Researcher: The target is a bacterial class I SAM-dependent methyltransferase.

Target sequence: MRLHAVRDTLGAEGPRHDAGQSERAQRLLNITPETGELLAVLVRATGARRVLEIGTSNGYSTLWLAGATAALGGGVTTLEYAAHKIALAQRNFAHADVEGCVDLIHTDAGAWLAAAGSATFDLVFLDAERTLYCHWWPQLRRVLRPGGLLVVDNALSHATEMAPFAALLQADAAFTCTTLPVGNGELLAVKDA

Starting minibinder: DDDDDDDDDDDDAATRLLRAAVLLALFFQTGASEYRDQYDEFLKGASAEQRAVFEKLKQAIRSNGSSAAEIRIYKGGKELSEADLEALYRRLQ

The predicted pose of the binder on its target:
Amino acid sequence: MRLHAVRDTLGAEGPRHDAGQSERAQRLLNITPETGELLAVLVRATGARRVLEIGTSNGYSTLWLAGATAALGGGVTTLEYAAHKIALAQRNFAHADVEGCVDLIHTDAGAWLAAAGSATFDLVFLDAERTLYCHWWPQLRRVLRPGGLLVVDNALSHATEMAPFAALLQADAAFTCTTLPVGNGELLAVKDA
Amino acid sequence: DDDDDDDDDDDDAATRLLRAAVLLALFFQTGASEYRDQYDEFLKGASAEQRAVFEKLKQAIRSNGSSAAEIRIYKGGKELSEADLEALYRRLQ
């Protein structure tokens, strides 16, 4: 399958690319393959058809999400701030033949979230700049439907930087949270119905 | 009276994930075979996709070694105790 071939290629290329990059802004910072497998299973298990991703990068995690939700008749909206990553992701999505179920948006995530409708998404995946998550939270919680699932990457590998957001989620009475030791640590939060 | 029907299947897909996590946390914290037996019974009713998620969750706990007891569940600013987890599990059923 074209999707799987492109996905596996990106999974192999990302770490090699990043090892050669001295500047963090040029790094792809992809999820681990184990996290990708978990995302695909979470999409299928929850029946998520309306998936939001913040932090596209080269599209690796997007392909895991898209492969799973397309099987359910769904799609992925994915937000990326960096113009060079948009161009890269666009080429990768074309090669993977997923343009029909992936909506790639070059945008500031905060501005986009403010304009998005309430309860629009079944599942939200955060894989972007962690220091912005607390700022985004009022809109993130709003766009996630009752009973929806939030998944946050890097909850263990970047625990110190994540701590303010993790505390905010844990204190929110509408959410029940846990962190799974898969990949770099996946924080899961289920919104009350 | 149609509300006492079994609607626990549809609106709880993510809630089923939470139930699985609670049972595994209770089993790994206490060692009580009762929670393992409840987990196995819960899996009989799960879809193939949900079963795969629940097995990945269980594998992650086991492969993480001494941090298996680190599956902690939070709600409303509170880390849920063993008693809280038991109460939560009953409410989710």
């Amino acid at each position: 399958m074209r999707l799987h071939a492109v996905r596996d290629t990106l999974g192999a290329e990302g770490p090699r690319h990043d090892a050669g990059q001295s500047e963090r802004a040029q790094r792809l910072l992809n999820i681990t393959p184990e996290t990708g497998e978990l995302l695909a299973v979470l999409v299928r298990a929850t029946g998520a058809r309306r998936v939001l991703e913040i932090g596209t990068s080269n599209g690796y995690s997007t392909l895991w999400l898209a492969g799973a939700t397309a099987a359910l008749g769904g799609g992925v909206t994915t937000l990326e701030y960096a113009a060079h990553k948009i161009a890269l992701a666009q080429r990768n999505f074309a090669h993977a033949d997923v343009e029909g179920c992936v909506d790639l948006i070059h945008t500031d995530a905060g501005a986009w979230l403010a304009a998005a409708g309430s309860a629009t998404f079944d599942l939200v995946f955060l894989d972007a700049e962690r220091t912005l998550y607390c700022h985004w939270w009022p809109q993130l919680r709003r766009v996630l439907r009752p009973g929806g699932l939030l998944v946050v990457d890097n909850a263990l590998s970047h625990a110190t930087e994540m701590a303010p957001f993790a505390a905010l989620l844990q204190a929110d009475a509408a959410f029940t949270c846990t962190t799974l030791p898969v990949g770099n640590g996946e924080l899961l939060a289920v919104k009350d119905a | 009276d149609d509300d006492d029907d079994d609607d626990d299947d549809d609106d709880d897909a993510a809630t089923r994930l939470l139930r699985a996590a609670v049972l595994l946390a209770l089993f790994f914290q206490t060692g009580a075979s009762e929670y393992r037996d409840q987990y196995d019974e819960f899996l009989k009713g799960a879809s193939a996709e949900q079963r795969a998620v629940f097995e990945k969750l269980k594998q992650a706990i086991r492969s993480n070694g001494s941090s298996a007891a680190e599956i902690r569940i939070y709600k409303g600013g509170k880390e849920l105790s063993e008693a809280d987890l038991e109460a939560l599990y009953r409410r989710l059923q």

Modeller: Every structure and change in binding here is a computer prediction, with no laboratory measurement behind it.

Researcher: What does G77I do to the binder?

Modeller: Predicted affinity decreases. G77 lies in a binder loop and hydrogen-bonds, backbone to backbone, with the target's Q170, whereas the mutant has no reliable docking position. Glycine allows backbone angles that branched isoleucine resists, and the loop may need them.

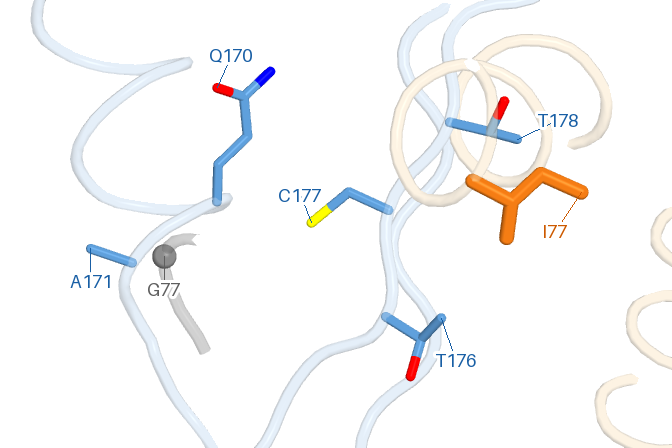
G77I overlaid on the parent pose near target Q170 and A171, with the old side chain gray, the new one orange and target residues blue. In every panel, a dashed line is a polar contact in that particular model; the text follows the consensus of the predictions, so the two can differ.

Researcher: And N64W+I73Q?

Modeller: The pair is predicted to destabilize the complex. In the binder, N64 on helix 3 rests against target P181, and loop residue I73 grazes the target strand from T176 to T178. The mutant's placement is uncertain. Either tryptophan's bulk or the loss of a hydrophobic isoleucine could be responsible.

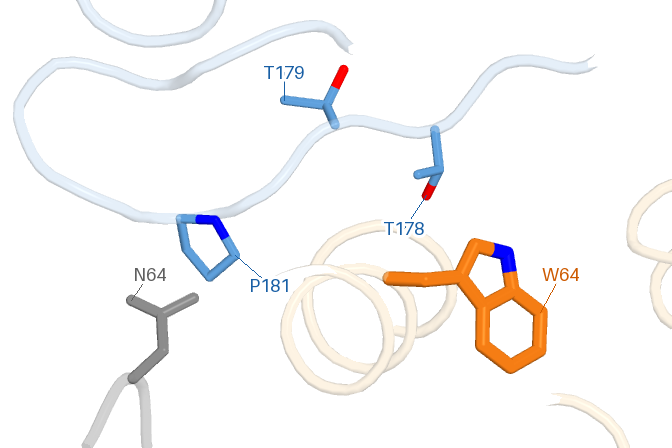
N64W superimposed on the parent pose, beside target T178, T179 and P181.

Researcher: How does L18Y+G77Y fare?

Modeller: It lowers predicted affinity. L18, on the binder's first helix, normally leans on target T176, but neither tyrosine can be placed with confidence. Since G77 is replaced again, the loop may suffer whatever happens at position 18.

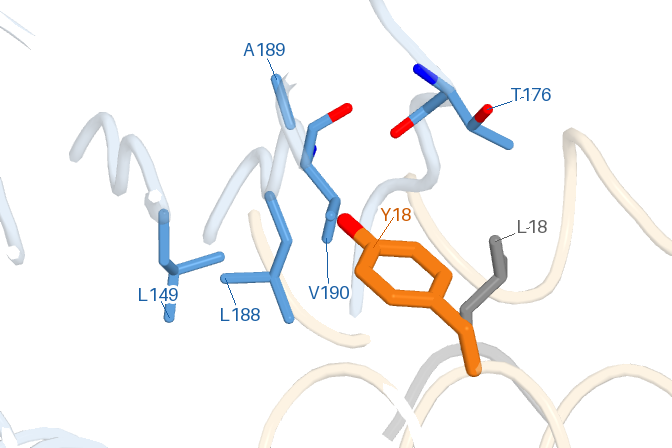
L18Y overlaid on the parent pose, near target L149, T176 and V190.

Researcher: What about I73K alone?

Modeller: Predicted affinity falls, and no dependable binding mode emerges. The isoleucine's faint contact with target T176, C177 and T178 hardly explains this. It may support the binder's own loop in a way that charged, flexible lysine cannot.

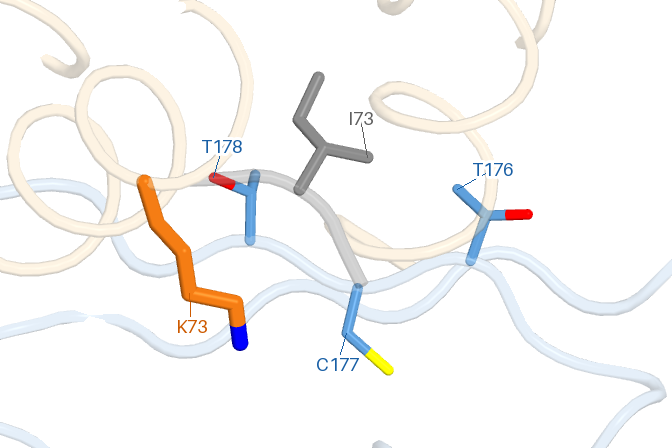
I73K on the parent pose, alongside target T176, C177 and T178.

Researcher: What happens with K56Y+G77L?

Modeller: The modelled complex is destabilized. Binder K56, on helix 3, lies against target E37 and L38, and tyrosine removes a positive charge beside that glutamate. The mutant's geometry is unresolved, though, and losing G77 could account for the result by itself.

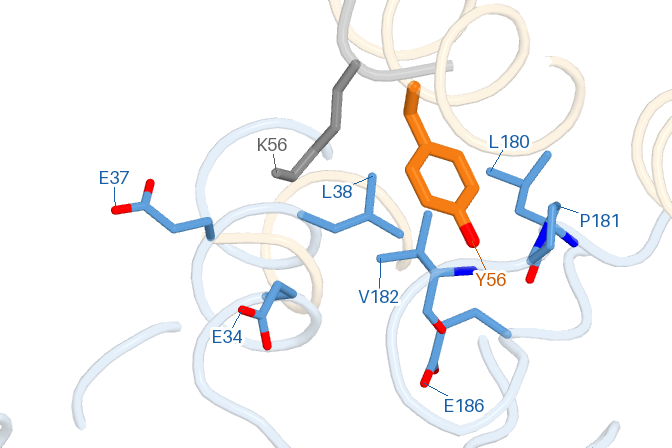
K56Y superimposed on the parent pose, near target E34, E37 and L38.

Researcher: And A14G+R72L+I73V?

Modeller: Together they decrease predicted affinity and leave the docking uncertain. Binder A14 only brushes target T46, G147 and V190, while R72 hydrogen-bonds to target T178 through its backbone, which leucine could also do in principle. Glycine may loosen helix 1, or the other substitutions may disturb the loop, but the effects cannot be separated.

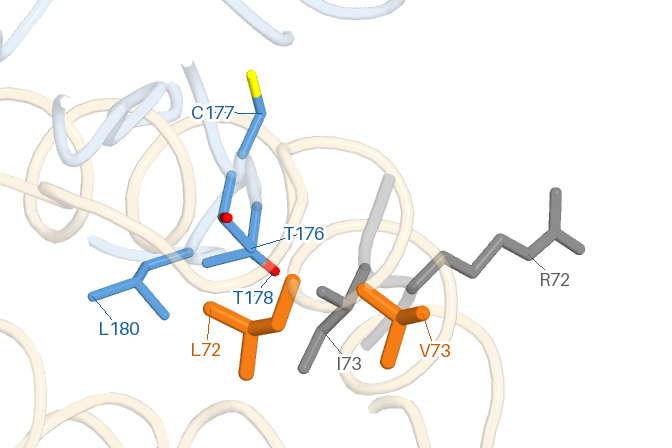
R72L and I73V overlaid on the parent pose, with target T176, C177, T178 and L180.

Researcher: What comes of L18K+E49F?

Modeller: This mutant is predicted to destabilize the complex, with no trustworthy pose to inspect. Lysine puts a charge where binder L18 meets target T176. Phenylalanine removes the negative charge of E49, which sits on binder helix 3 against target R44. Either could be costly.

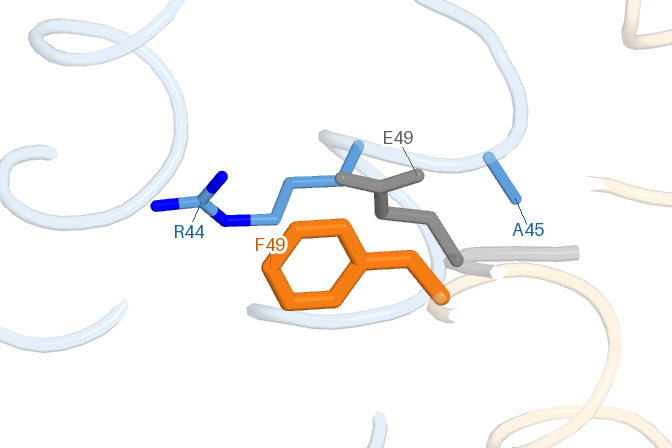
E49F beside target R44 and A45.

Researcher: How about L57G+A60P?

Modeller: Predicted affinity goes down. These residues of binder helix 3 contact target L180 and P181, respectively, and the mutant finds no convincing fit. Glycine removes a hydrophobic side chain and proline interrupts helical hydrogen bonding, so the helix itself may be compromised.

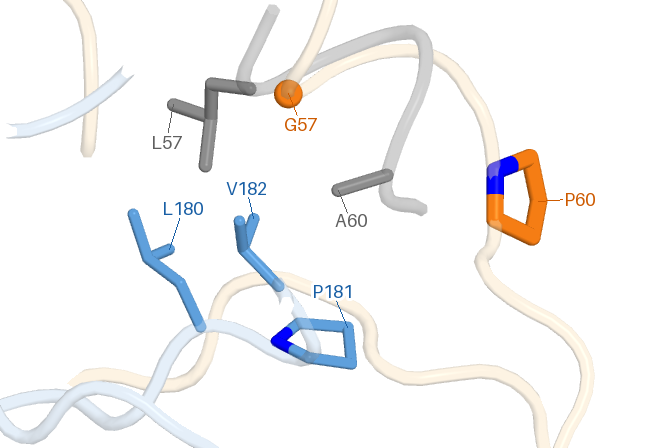
L57G and A60P on the parent pose, facing target L180, P181 and V182.

Researcher: What does G76V do?

Modeller: It destabilizes the predicted complex. Like its neighbor G77, binder G76 makes a main-chain hydrogen bond with the backbone of target Q170. With valine there is no clear bound arrangement, which suggests that this part of the loop also needs glycine's small size or flexibility.

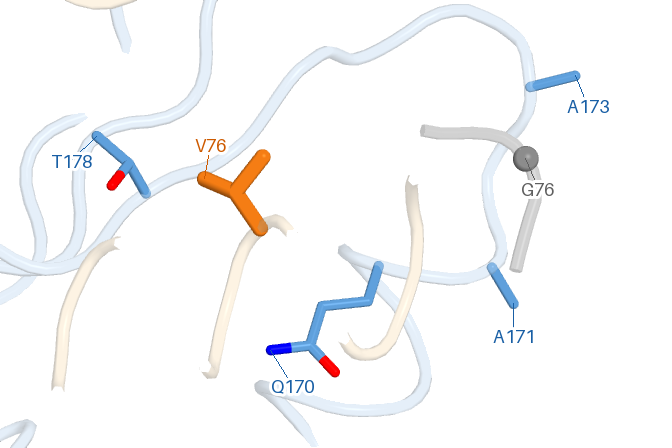
G76V overlaid on the parent pose, near target Q170, A171 and A173.

Researcher: And K75I?

Modeller: Predicted affinity decreases. From the binder loop, K75 hydrogen-bonds to target T176 and the backbone of A173, and forms a salt bridge with target D192. Isoleucine's side chain can do none of this, which probably explains why the mutant cannot be docked reliably. The starting design is still the parent sequence.

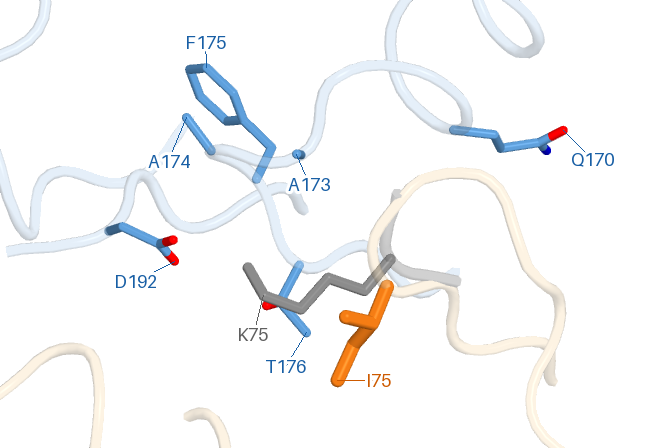
K75I with target A173, T176 and D192.

Researcher: What is the effect of K56R?

Modeller: Predicted affinity increases sharply. Where lysine simply lay against target E37 and L38, arginine forms a salt bridge with E37 and packs against V41. Its broad guanidinium group plausibly suits the glutamate better, despite the like charge of target R44 nearby.

The whole binder also shifts. Its L17 gains contact with target A45, and its L18 with C177 and T178, while binder E49, V53 and L57 lose their contacts with target R44, V41 and L180, respectively. The gain may therefore reflect the new seating as well as the salt bridge. This mutant becomes the parent sequence.

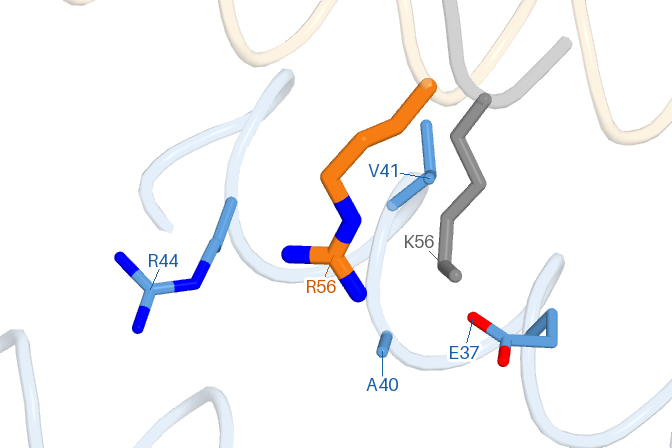
K56R, with the earlier binder laid onto the new pose, near target E37, V41 and R44.

Researcher: What does D11N+Y74V do on that background?

Modeller: It is predicted to stabilize the complex. Binder D11 had no consistent partner, and asparagine only skims target R145, G147 and A193. In the binder loop, V74 keeps tyrosine's packing on target Q170 and its backbone hydrogen bond with C177, but no longer packs on C177, so the aromatic ring appears dispensable.

Elsewhere, the backbone of binder D10 bonds to target R145, K75 regains its bond to A173 and meets F175, and L18 leaves C177. Neither substitution can take sole credit, and both are carried forward.

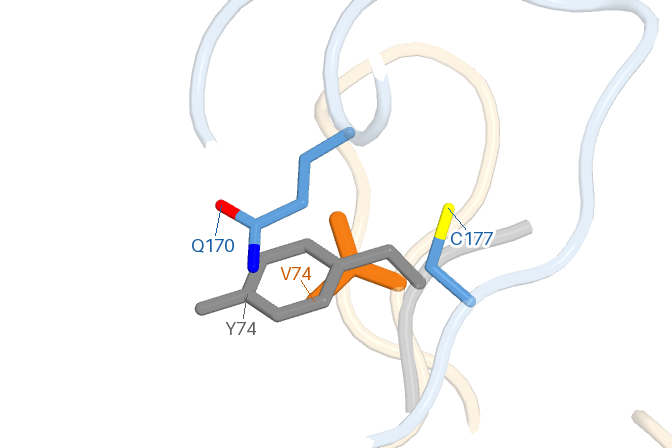
Y74V beside target Q170 and C177.

Researcher: And L17E+A25V?

Modeller: Predicted affinity drops steeply, and the binding mode becomes indeterminate. On binder helix 1, L17 nestles against target L42 and T46, while A25 hardly reaches L180. Burying glutamate in that largely nonpolar patch is the likelier problem, although valine's contribution is unknown.

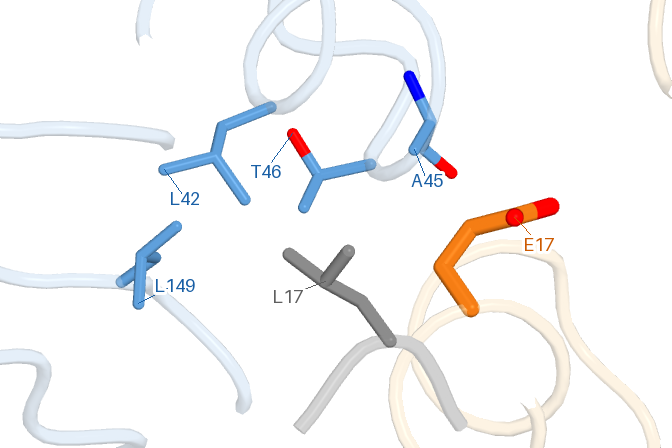
L17E among target L42, A45, T46 and L149.

Researcher: How does D10Y+V53I compare?

Modeller: Predicted affinity is essentially unchanged. Binder Y10 keeps the backbone bond to target R145 and adds contact with G47. On binder helix 3, I53 covers target R44 and A45 just as valine does. The extra bulk brings no evident benefit, and the parent sequence stays.

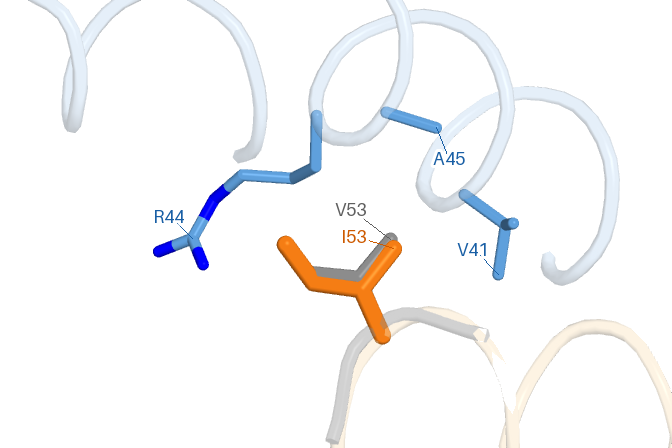
V53I facing target V41, R44 and A45.

Researcher: What about D12K+A60G?

Modeller: The prediction is a strongly destabilized complex, with no well-defined pose. Binder D12 has no regular partner and A60 now only grazes target V182, so lost contacts explain little. Glycine may weaken helix 3, or the charge reversal may disfavor the start of helix 1.

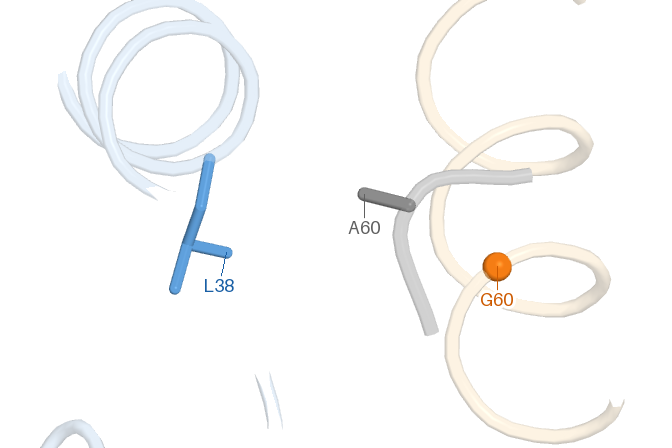
A60G near target L38.

Researcher: What happens with A21I+A60M+N64S?

Modeller: Predicted affinity increases. Where binder A60 scarcely met target V182, methionine reaches E37, L38 and V182, its long, flexible side chain plausibly filling the space between the target's helix and loop. On binder helix 1, position 21 trades target L180 for T178. Binder S64 stays on target P181 but gives up asparagine's contact with V182.

Binder L17 also gains target L149, Q50 bonds to the backbone of R44, and V53 returns to V41. Meanwhile, binder A14 loses target V190, and L18 and V22 lose T178. Methionine is an appealing explanation, but the gain belongs to the trio, and all three enter the parent sequence.

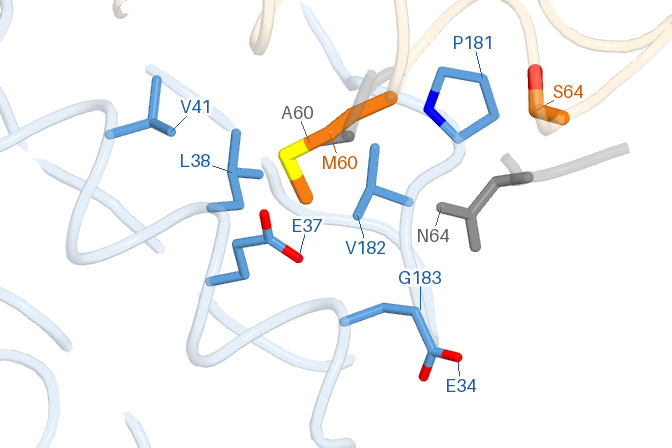
A60M and N64S with target E37, L38, P181 and V182.

Researcher: And D10P+R91A?

Modeller: Predicted affinity holds about level. By now binder D10 only brushes target R145, and proline does likewise. Position 91, on binder helix 5, has no lasting target contact as arginine or alanine. Both sites seem peripheral, and neither substitution is kept.

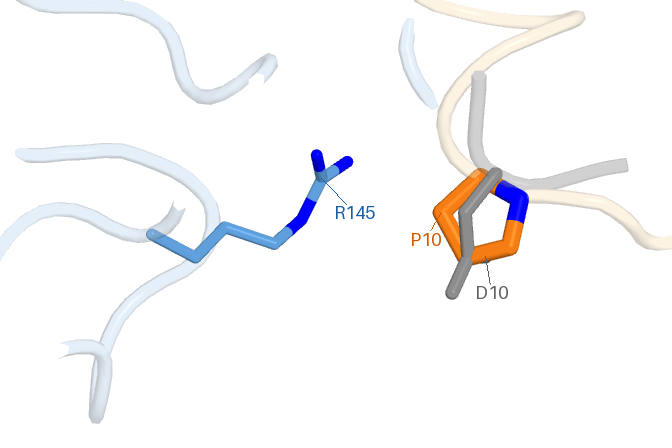
D10P next to target R145.

Researcher: What does S67K do?

Modeller: It makes no appreciable difference to predicted affinity. Serine and lysine both touch target P181 from binder helix 4, and the added charge finds no partner. The parent sequence is retained.

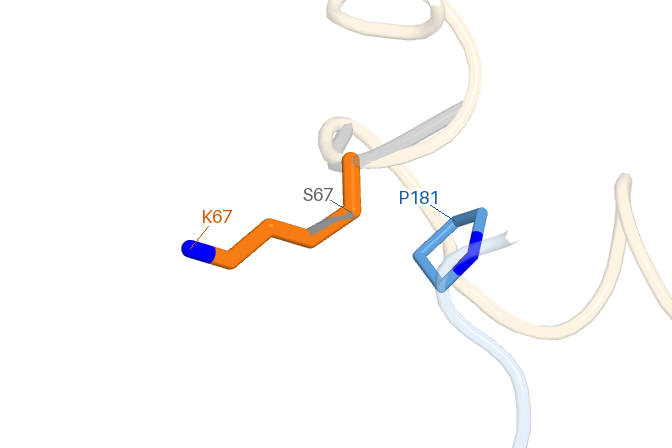
S67K beside target P181.

Researcher: Which design comes out best, and what does this target want?

Modeller: The best carries D11N+A21I+K56R+A60M+N64S+Y74V. Its predicted affinity is far above that of the start, and its interface is modelled with confidence.

Its sequence is: DDDDDDDDDDNDAATRLLRAIVLLALFFQTGASEYRDQYDEFLKGASAEQRAVFERLKQMIRSSGSSAAEIRIVKGGKELSEADLEALYRRLQ

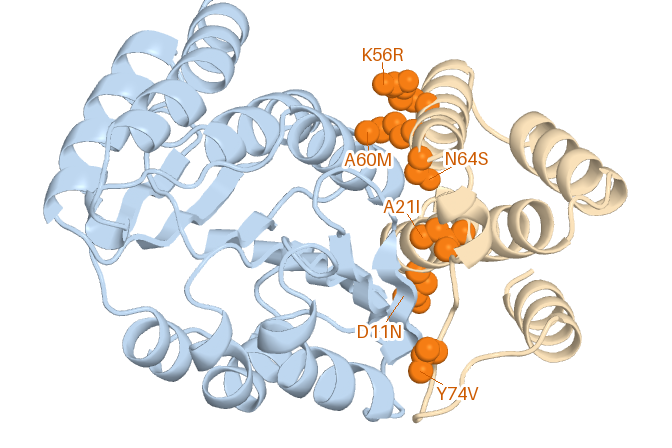
The final complex, with the target pale blue, the binder pale orange and side chains that differ from the start as orange spheres.

Modeller: The predictions favor two binder helices presenting mostly hydrophobic side chains, with a loop hydrogen-bonded alongside a target strand. On helix 1, L17 covers target L42, T46 and L149, while L18 and I21 meet T176 and T178. On helix 3, V53, F54 and L57 cover target V41 and A45, M60 spans L38 and V182, and I61 meets L180. Arginine at binder position 56, paired with target E37, is the clearest single gain.

In the binder loop, the backbones of R72 and V74 bond to target T178 and C177. The predictions favor isoleucine at 73, lysine at 75 for target A173, T176 and D192, and glycines at 76 and 77 against Q170. Binder positions 10, 67 and 91 look tolerant.

The predictions argue against bulky replacements for those glycines, lysine at 73 and a nonpolar residue at 75. More tentatively, because these substitutions came in combinations, they disfavor charge at binder positions 17 and 18, and glycine or proline within helix 3.